Designing a minibinder against an archaeal Pcc1-like subunit

The binder covers an exposed strand edge and the neighboring helix face of its target, the KEOPS complex Pcc1-like subunit from Candidatus Bathyarchaeota archaeon. The strand offers backbone hydrogen bonds, while the helix offers hydrophobic side chains among polar and charged ones.

Target sequence: MQRPLEVECSVKLEVKPGLLEPILKALKPETVSLPSRRVTVTIDRVGNKLVLTFKARDLTALRAALNSYLRWFSAVQKTLELV

Starting binder, 77 residues: EDELKIEIEIKSGEVPPERLEHLLDIIFDAAEIVKELNVRRVTMRIRIYDLDDGRELLRAKLVVERLPRDEEEEEED

The predicted pose of the binder on its target:
């Protein structure tokens, strides 16, 4: 059974200006293959920050989505830093 | 500069003890992931607020710094 929206989370990432667009492009179209629609994730650019906004129905959904996106961010950033 | 700053703000509606434990798990998971980032310095700040009245419930800060000589203490404080 679904619960009302109970938690909001924003993650602001200050990265080098040259990395903002590549990382945004990598994360934006993929909400990742999360099994649940219990969380909505949006990504936007505000100034020199990437802002991820999570709206979740419970902490379990938030935890899974946050972990996935942080791991995804790490992989993209690591790849970009190698080139 | 090779610095990454991360701010995580969580606004939660109900925070009984078991929900606080879940919030702490989220913080610890994020900290583990951030420790694996390949950058010279990462500063991560986490703030948790009550969704209803905006009161700050928890604040945490993690700083991870990599030294060229790999002689550093990352988990001291």
């Amino acid at each position: 059974m679904q619960r009302p929206l109970e938690v909001e989370c924003s993650v602001k990432l200050e990265v080098k200006p040259g990395l903002l667009e590549p990382i945004l492009k990598a994360l934006k179209p993929e909400t990742v293959s999360l099994p649940s629609r219990r969380v909505t994730v949006t990504i936007d650019r505000v100034g020199n920050k990437l802002v991820l906004t999570f709206k979740a129905r419970d902490l379990t959904a938030l935890r899974a989505a946050l972990n996935s996106y942080l791991r995804w961010f790490s992989a993209v950033q690591k790849t970009l830093e190698l080139v | 500069e090779d610095e990454l700053k991360i701010e995580i703000e969580i606004k939660s509606g109900e925070v009984p003890p078991e929900r606080l434990e879940h919030l702490l798990d989220i913080i610890f998971d994020a900290a583990e992931i951030v420790k694996e980032l390949n950058v010279r310095r990462v500063t991560m700040r986490i703030r948790i607020y009550d969704l209803d009245d905006g009161r700050e419930l928890l604040r945490a800060k993690l700083v991870v710094e990599r030294l060229p000589r790999d002689e550093e203490e990352e988990e001291e404080d």

The binder's first strand pairs with the target between Glu6 and Glu14, and its first helix and the following loop run along the target helix from Leu59 to Ser74. All structures and outcomes here are computed predictions, not measurements. Each variant mutates the parent, meaning the best binder so far, and only a predicted improvement replaces that parent.

1. If we introduce p.Lys5His + p.Glu7Trp + p.Ile26Trp + p.Ala30Tyr, should we expect the binder to improve? Result: No, expect a decline. Binder Trp7 adds packing on target Lys12 and Glu14, while Trp26 and Tyr30 in the binder helix both reach target Leu66. However, binder His22 and Leu23 leave target Leu59, and binder Asp29 loses its hydrogen bond to target Asn67. The large rings may disturb how the helices meet.

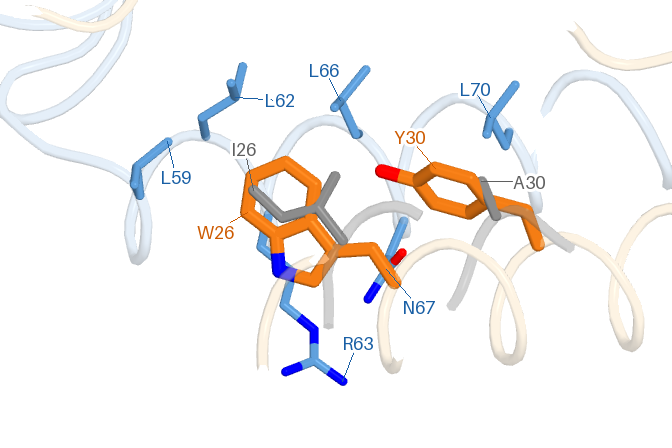
Binder p.Ile26Trp + p.Ala30Tyr, with old side chains gray and new ones orange, beside target Leu59, Leu62, Arg63, Leu66, Asn67 and Leu70 in blue. These views use one predicted model apiece and draw its polar contacts as dashes; the text follows the consensus of the predictions, so the two can differ.

2. Should p.Glu7His + p.Lys11Asn + p.Asp29Thr + p.Leu37Tyr bind worse than the parent? Result: Yes, it is predicted to bind worse. The binder shifts, and its positions 5, 7 and 11 lose their backbone bonds to the target strand. Binder Thr29 also gives up the salt bridge to target Arg63, while Tyr37 keeps the leucine's contacts. The lost polar bonds plausibly outweigh new contacts from binder residues 42 to 44.

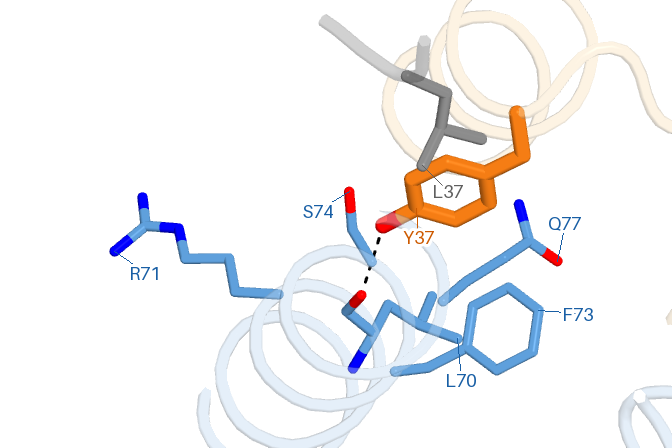
Binder p.Leu37Tyr beside target Leu70, Arg71, Phe73, Ser74 and Gln77.

3. Should we expect p.Arg19Lys + p.Leu23Ile + p.Leu37Val + p.Val39Ala to leave binding intact, or change it? Result: Predicted binding stays intact. Binder Lys19 loses the salt bridge to target Glu6 but, like Ile23, still rests on target Leu59. In the binder loop, Val37 keeps target Ser74 and lets go of Phe73. These losses appear minor or offset elsewhere.

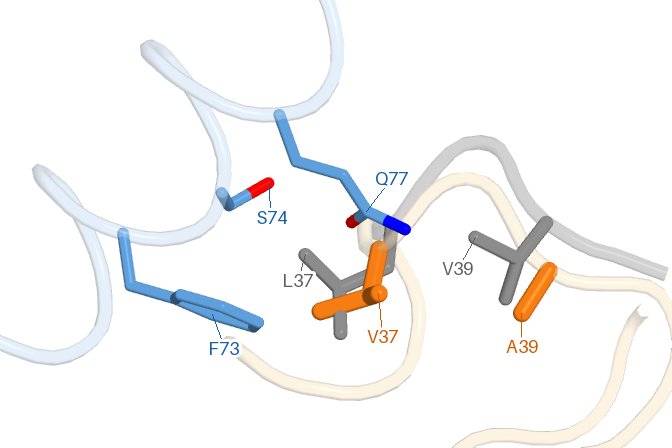
Binder p.Leu37Val + p.Val39Ala beside target Phe73, Ser74 and Gln77.

4. Does p.Gly13Lys + p.Arg19Lys + p.His22Glu + p.Leu51Met bind more tightly than the parent? Result: Yes, tighter binding is predicted. Binder Leu51 only grazes target Glu6, whereas the longer, flexible Met51 lies against target Val7 and Glu8. Binder Ser12 also meets target Val7. Binder Lys13 keeps the backbone bond to target Glu6, and binder Lys19 and Glu22 stay on target Leu59. Better packing at this end of the strand may explain the gain, although no mutation is isolated. All four carry forward in the new parent.

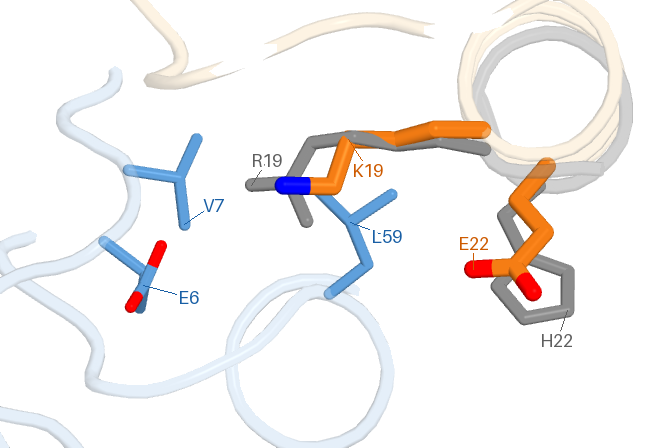
Binder p.Arg19Lys + p.His22Glu beside target Glu6, Val7 and Leu59.

5. If we introduce p.Ser12Phe, should we expect an improvement? Result: No, expect a decline. At the end of the binder strand, Phe12 keeps the contact with target Val7 and adds Leu59. Added contacts do not explain a decline, though the ring may fit poorly where serine sits comfortably.

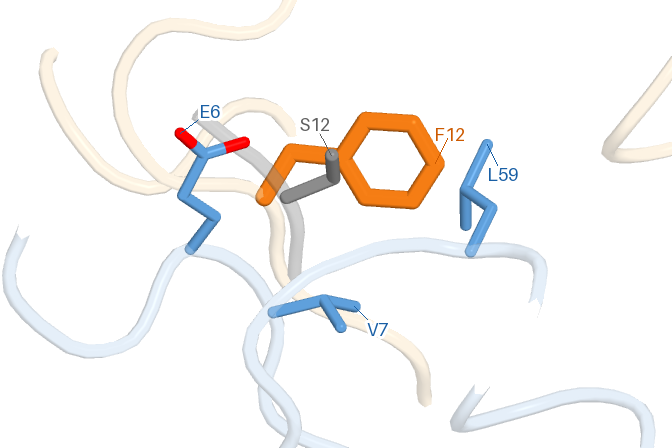
Binder p.Ser12Phe beside target Glu6, Val7 and Leu59.

6. Should p.Glu21Ala bind worse than the parent? Result: No, predicted binding is about the same. Neither glutamate nor alanine at this binder helix position makes lasting contact with the target, which probably explains why removing the charge matters little.

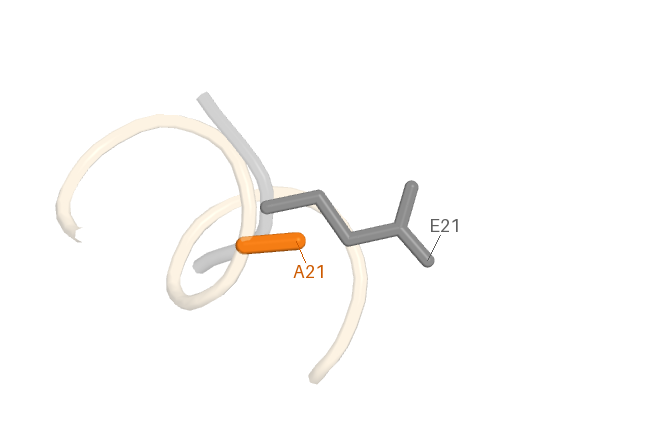
Binder p.Glu21Ala, with no target residue near enough to draw.

7. Should p.Leu23Ile leave binding intact, or change it? Result: Expect it to remain intact. Both side chains reach from the binder helix to target Leu59. This hydrophobic contact seems to accept either branching pattern.

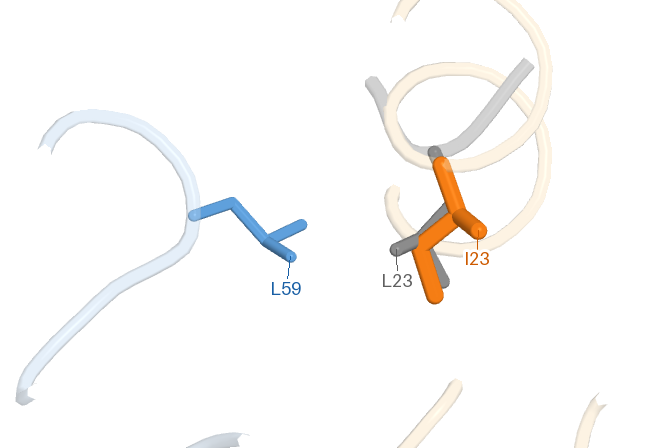
Binder p.Leu23Ile beside target Leu59.

8. Does p.Glu7Tyr + p.Ile8Val + p.Lys11Tyr + p.Leu37Phe bind more tightly than the parent? Result: No, it is predicted to bind about as tightly. Binder Tyr7 trades a salt bridge with target Lys49 for packing on Lys12 and Glu14 and a hydrogen bond to the latter. The shorter binder Val8 only brushes target Val11, while binder Tyr11 and Phe37 preserve the earlier contacts. Gains and losses may cancel.

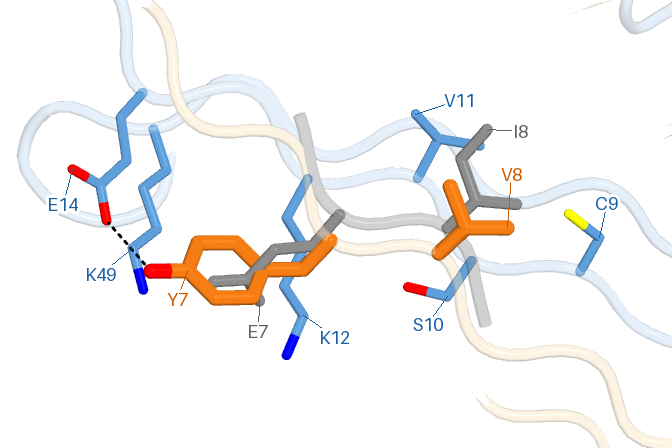
Binder p.Glu7Tyr + p.Ile8Val beside target Cys9, Ser10, Val11, Lys12, Glu14 and Lys49.

9. Would introducing p.Lys11Trp improve the binder? Result: No, expect no meaningful change. This binder strand position bonds to target Glu8 through its backbone, which tryptophan supplies just as lysine does. The side chain appears to contribute little.

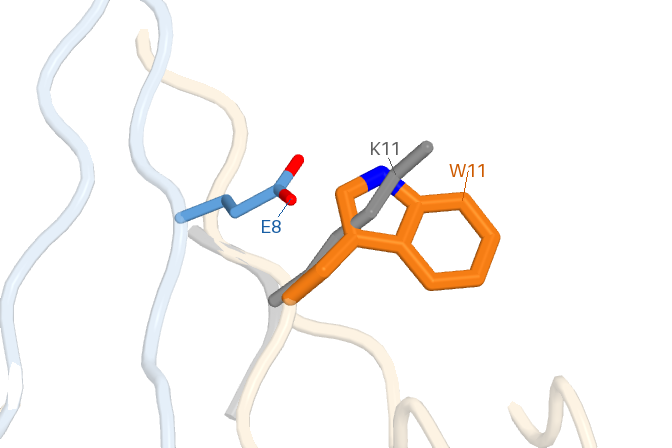
Binder p.Lys11Trp beside target Glu8.

10. Should p.Leu4Gln + p.Glu7Asp + p.Lys19Gln + p.Met51Gln bind worse than the parent? Result: No, expect about the same binding. The binder shifts, losing the packing of its position 4 on target Phe73 and the backbone bonds of its positions 7 and 13. In exchange, binder Gln51 bonds to the backbone of target Pro4, binder Glu22 bonds to target Thr60, and binder Asp25 pairs with target Arg63. These additions may compensate.

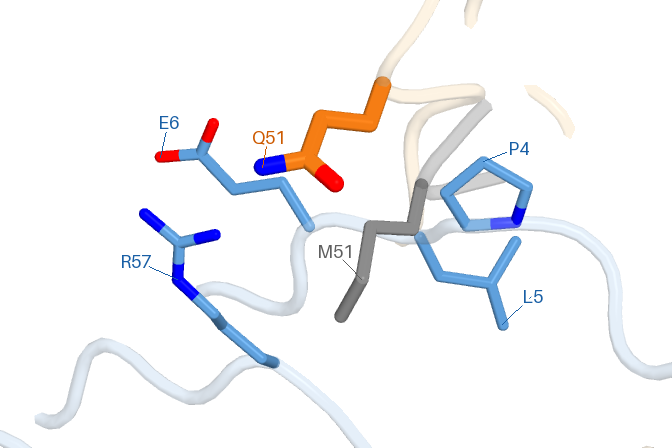
Binder p.Met51Gln, with the old binder overlaid on the new pose, beside target Pro4, Leu5, Glu6 and Arg57.

11. Should we expect p.Glu36Asp to preserve binding, or change it? Result: Predicted binding is preserved. At the end of the binder helix, both residues make a backbone hydrogen bond with target Lys78. Shortening the side chain retains both that bond and the negative charge.

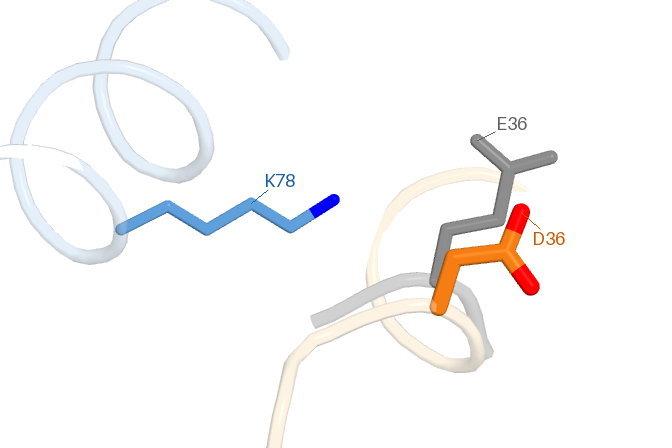
Binder p.Glu36Asp beside target Lys78.

12. Does p.Glu9Leu + p.Ile26Tyr + p.Ile33Glu + p.Asn38Gln bind more tightly than the parent? Result: No, it is predicted to bind far less tightly. Binder Tyr26 exchanges target Leu59 and Leu62 for Leu66. Binder Glu33 gains a salt bridge to target Arg71 but leaves Asn67 and Leu70, and binder Asp29 also loses target Asn67. Binder Leu9 keeps its backbone bond, and Gln38 meets target Lys78. Disrupted packing between the helices is the likeliest cause, though the blame cannot be divided.

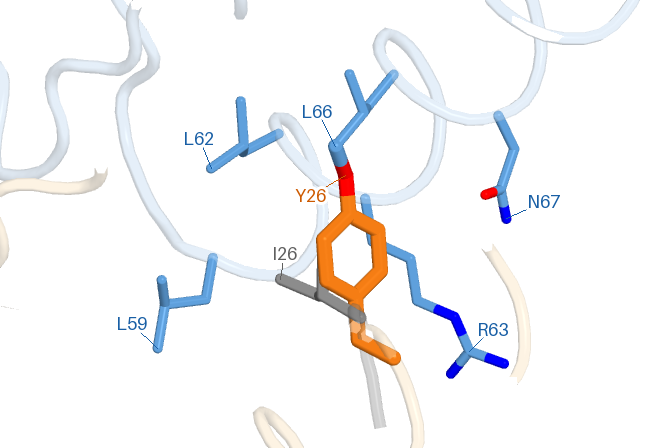
Binder p.Ile26Tyr beside target Leu59, Leu62, Arg63, Leu66 and Asn67.

13. If we introduce p.Ile26Phe alone, should the binder improve? Result: No, expect a decline. Binder Ile26 touches target Leu59, Leu62 and Arg63, whereas Phe26 touches Arg63 and Leu66. Tryptophan keeps the original contacts in variant 1, which also declines, so aromatic bulk may matter more here than any particular lost contact.

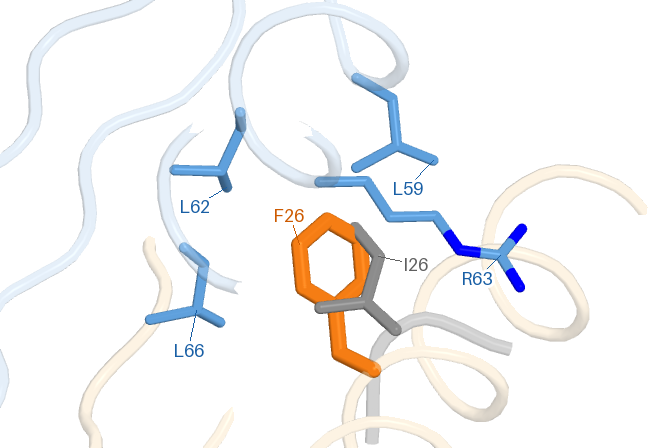
Binder p.Ile26Phe beside target Leu59, Leu62, Arg63 and Leu66.

14. Should p.Glu7Met + p.Glu14Ile + p.Glu22His + p.Ile33Thr bind worse than the parent? Result: Yes, weaker binding is predicted. Binder Met7 loses the salt bridge to target Lys49, and binder Thr33 keeps target Leu70 and Arg71 but loses Asn67. Contacts at binder positions 14 and 22 are unaffected. Since variant 8 tolerates losing that salt bridge, the smaller, more polar residue at 33 is the stronger suspect.

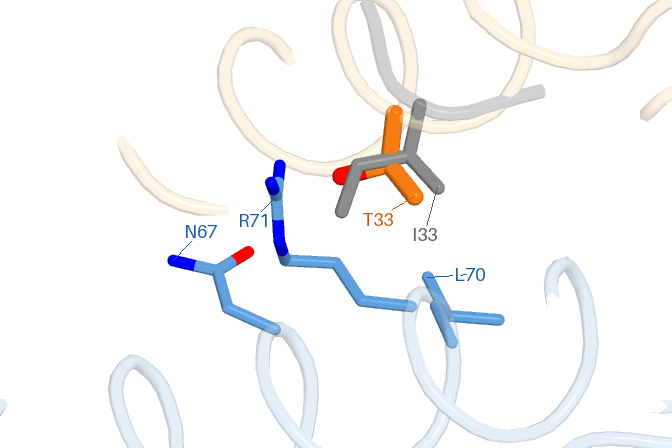
Binder p.Ile33Thr beside target Asn67, Leu70 and Arg71.

15. Should p.Asp25Glu leave binding intact, or alter it? Result: Expect it to stay intact. The longer Glu25 reaches from the binder helix to form a salt bridge with target Arg63, which the parent's aspartate hardly touches. Meanwhile, binder Ser12 loses target Val7. Water competes for exposed charges, which may limit the bridge's value.

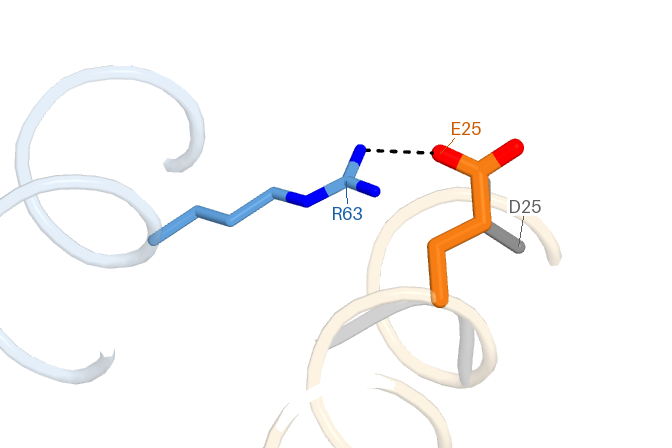
Binder p.Asp25Glu beside target Arg63.

16. Does p.Glu9Asp + p.Glu14Asn + p.Ile26Leu + p.Leu37Val bind more tightly than the parent? Result: No, modelled binding is about equal. Binder Leu26 trades target Leu59 for Leu66 while retaining Leu62 and Arg63. Binder Asp9 keeps its backbone bond, Asn14 stays clear of the target, and Val37 adds target Gln77. Binder position 26 seems to tolerate an aliphatic side chain of isoleucine's size.

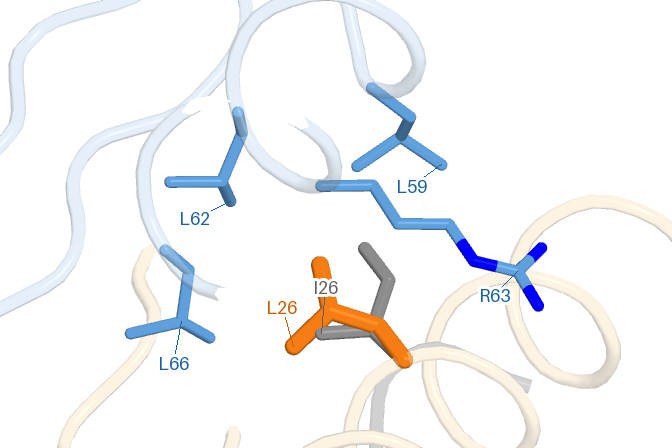
Binder p.Ile26Leu beside target Leu59, Leu62, Arg63 and Leu66.

17. If we introduce p.Leu4Val, should we expect the binder to improve? Result: Yes, improvement is expected. In the parent, binder Leu4 rests on target Phe73, whereas Val4 engages both Val15 and Phe73. Valine favors strand geometry and may seat this end better. Farther away, binder Ile10 gains target Leu62 and binder Glu22 bonds to target Thr60, although binder Ile26 leaves target Leu59. This variant becomes the parent.

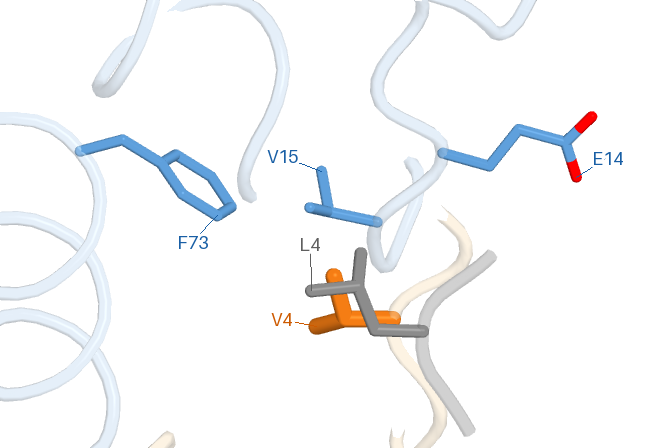
Binder p.Leu4Val beside target Glu14, Val15 and Phe73.

18. Should p.Glu3Gln + p.Lys5Gly + p.Ile8Lys + p.Ile26Val bind worse than the parent? Result: Yes, expect weaker binding. The binder docks differently. Its Gly5 loses the backbone bond and packing with target Glu14, and its Lys8 loses target Val11, although Val26 touches target Leu59, Leu62 and Arg63. A flexible glycine and a charge at a hydrophobic position plausibly undermine strand pairing.

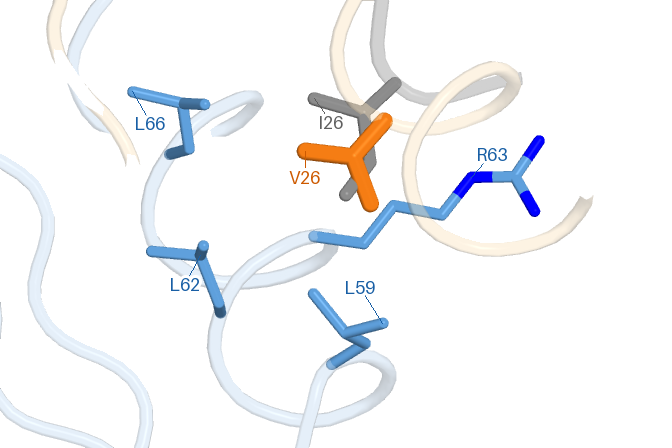
Binder p.Ile26Val beside target Leu59, Leu62, Arg63 and Leu66.

The best design overall is variant 17, which carries p.Leu4Val + p.Gly13Lys + p.Arg19Lys + p.His22Glu + p.Leu51Met. It is predicted to bind far better than the starting design, and its interface is modelled with confidence.

Final binder: EDEVKIEIEIKSKEVPPEKLEELLDIIFDAAEIVKELNVRRVTMRIRIYDMDDGRELLRAKLVVERLPRDEEEEEED

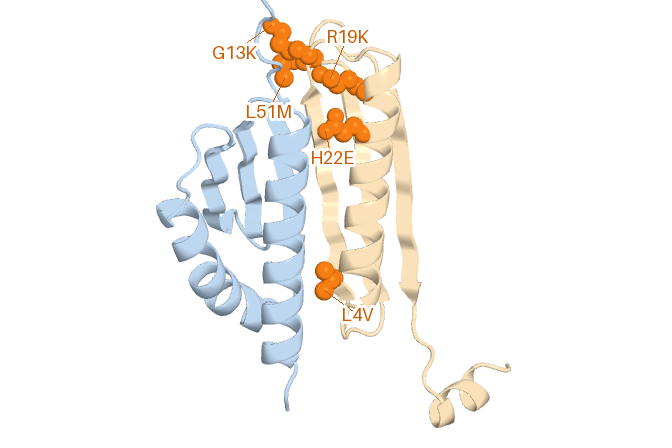
The final complex, with the target pale blue, the binder pale orange and side chains that differ from the start as orange spheres.

For this target, the predictions favor a binder strand that pairs through the backbone at positions 5, 7, 9, 11 and 13, with considerable side-chain freedom at 9 and 11. Between these, hydrophobic binder Ile6, Ile8 and Ile10 meet target Leu13, Val11 and Cys9. Binder Val4, against target Val15 and Phe73, is the only improvement traced to a single mutation. Binder Lys13, Lys19, Glu22 and Met51 are supported only as a group.

Along the binder helix, the predictions favor medium aliphatic side chains: leucine or isoleucine at 23 and 26, and isoleucine at 33 against target Leu70. Acidic binder residues complement them, with Glu22 bonding to target Thr60, Asp25 to target Arg63, and Asp29 to target Arg63 and Asn67. Binder loop position 37 accepts several hydrophobic side chains near target Phe73 and Ser74.

The predictions argue against phenylalanine at binder position 12 and aromatic rings at 26. With less certainty, because the mutations come in groups, they also disfavor glycine at 5, lysine at 8, threonine at 29 and polar residues at 33.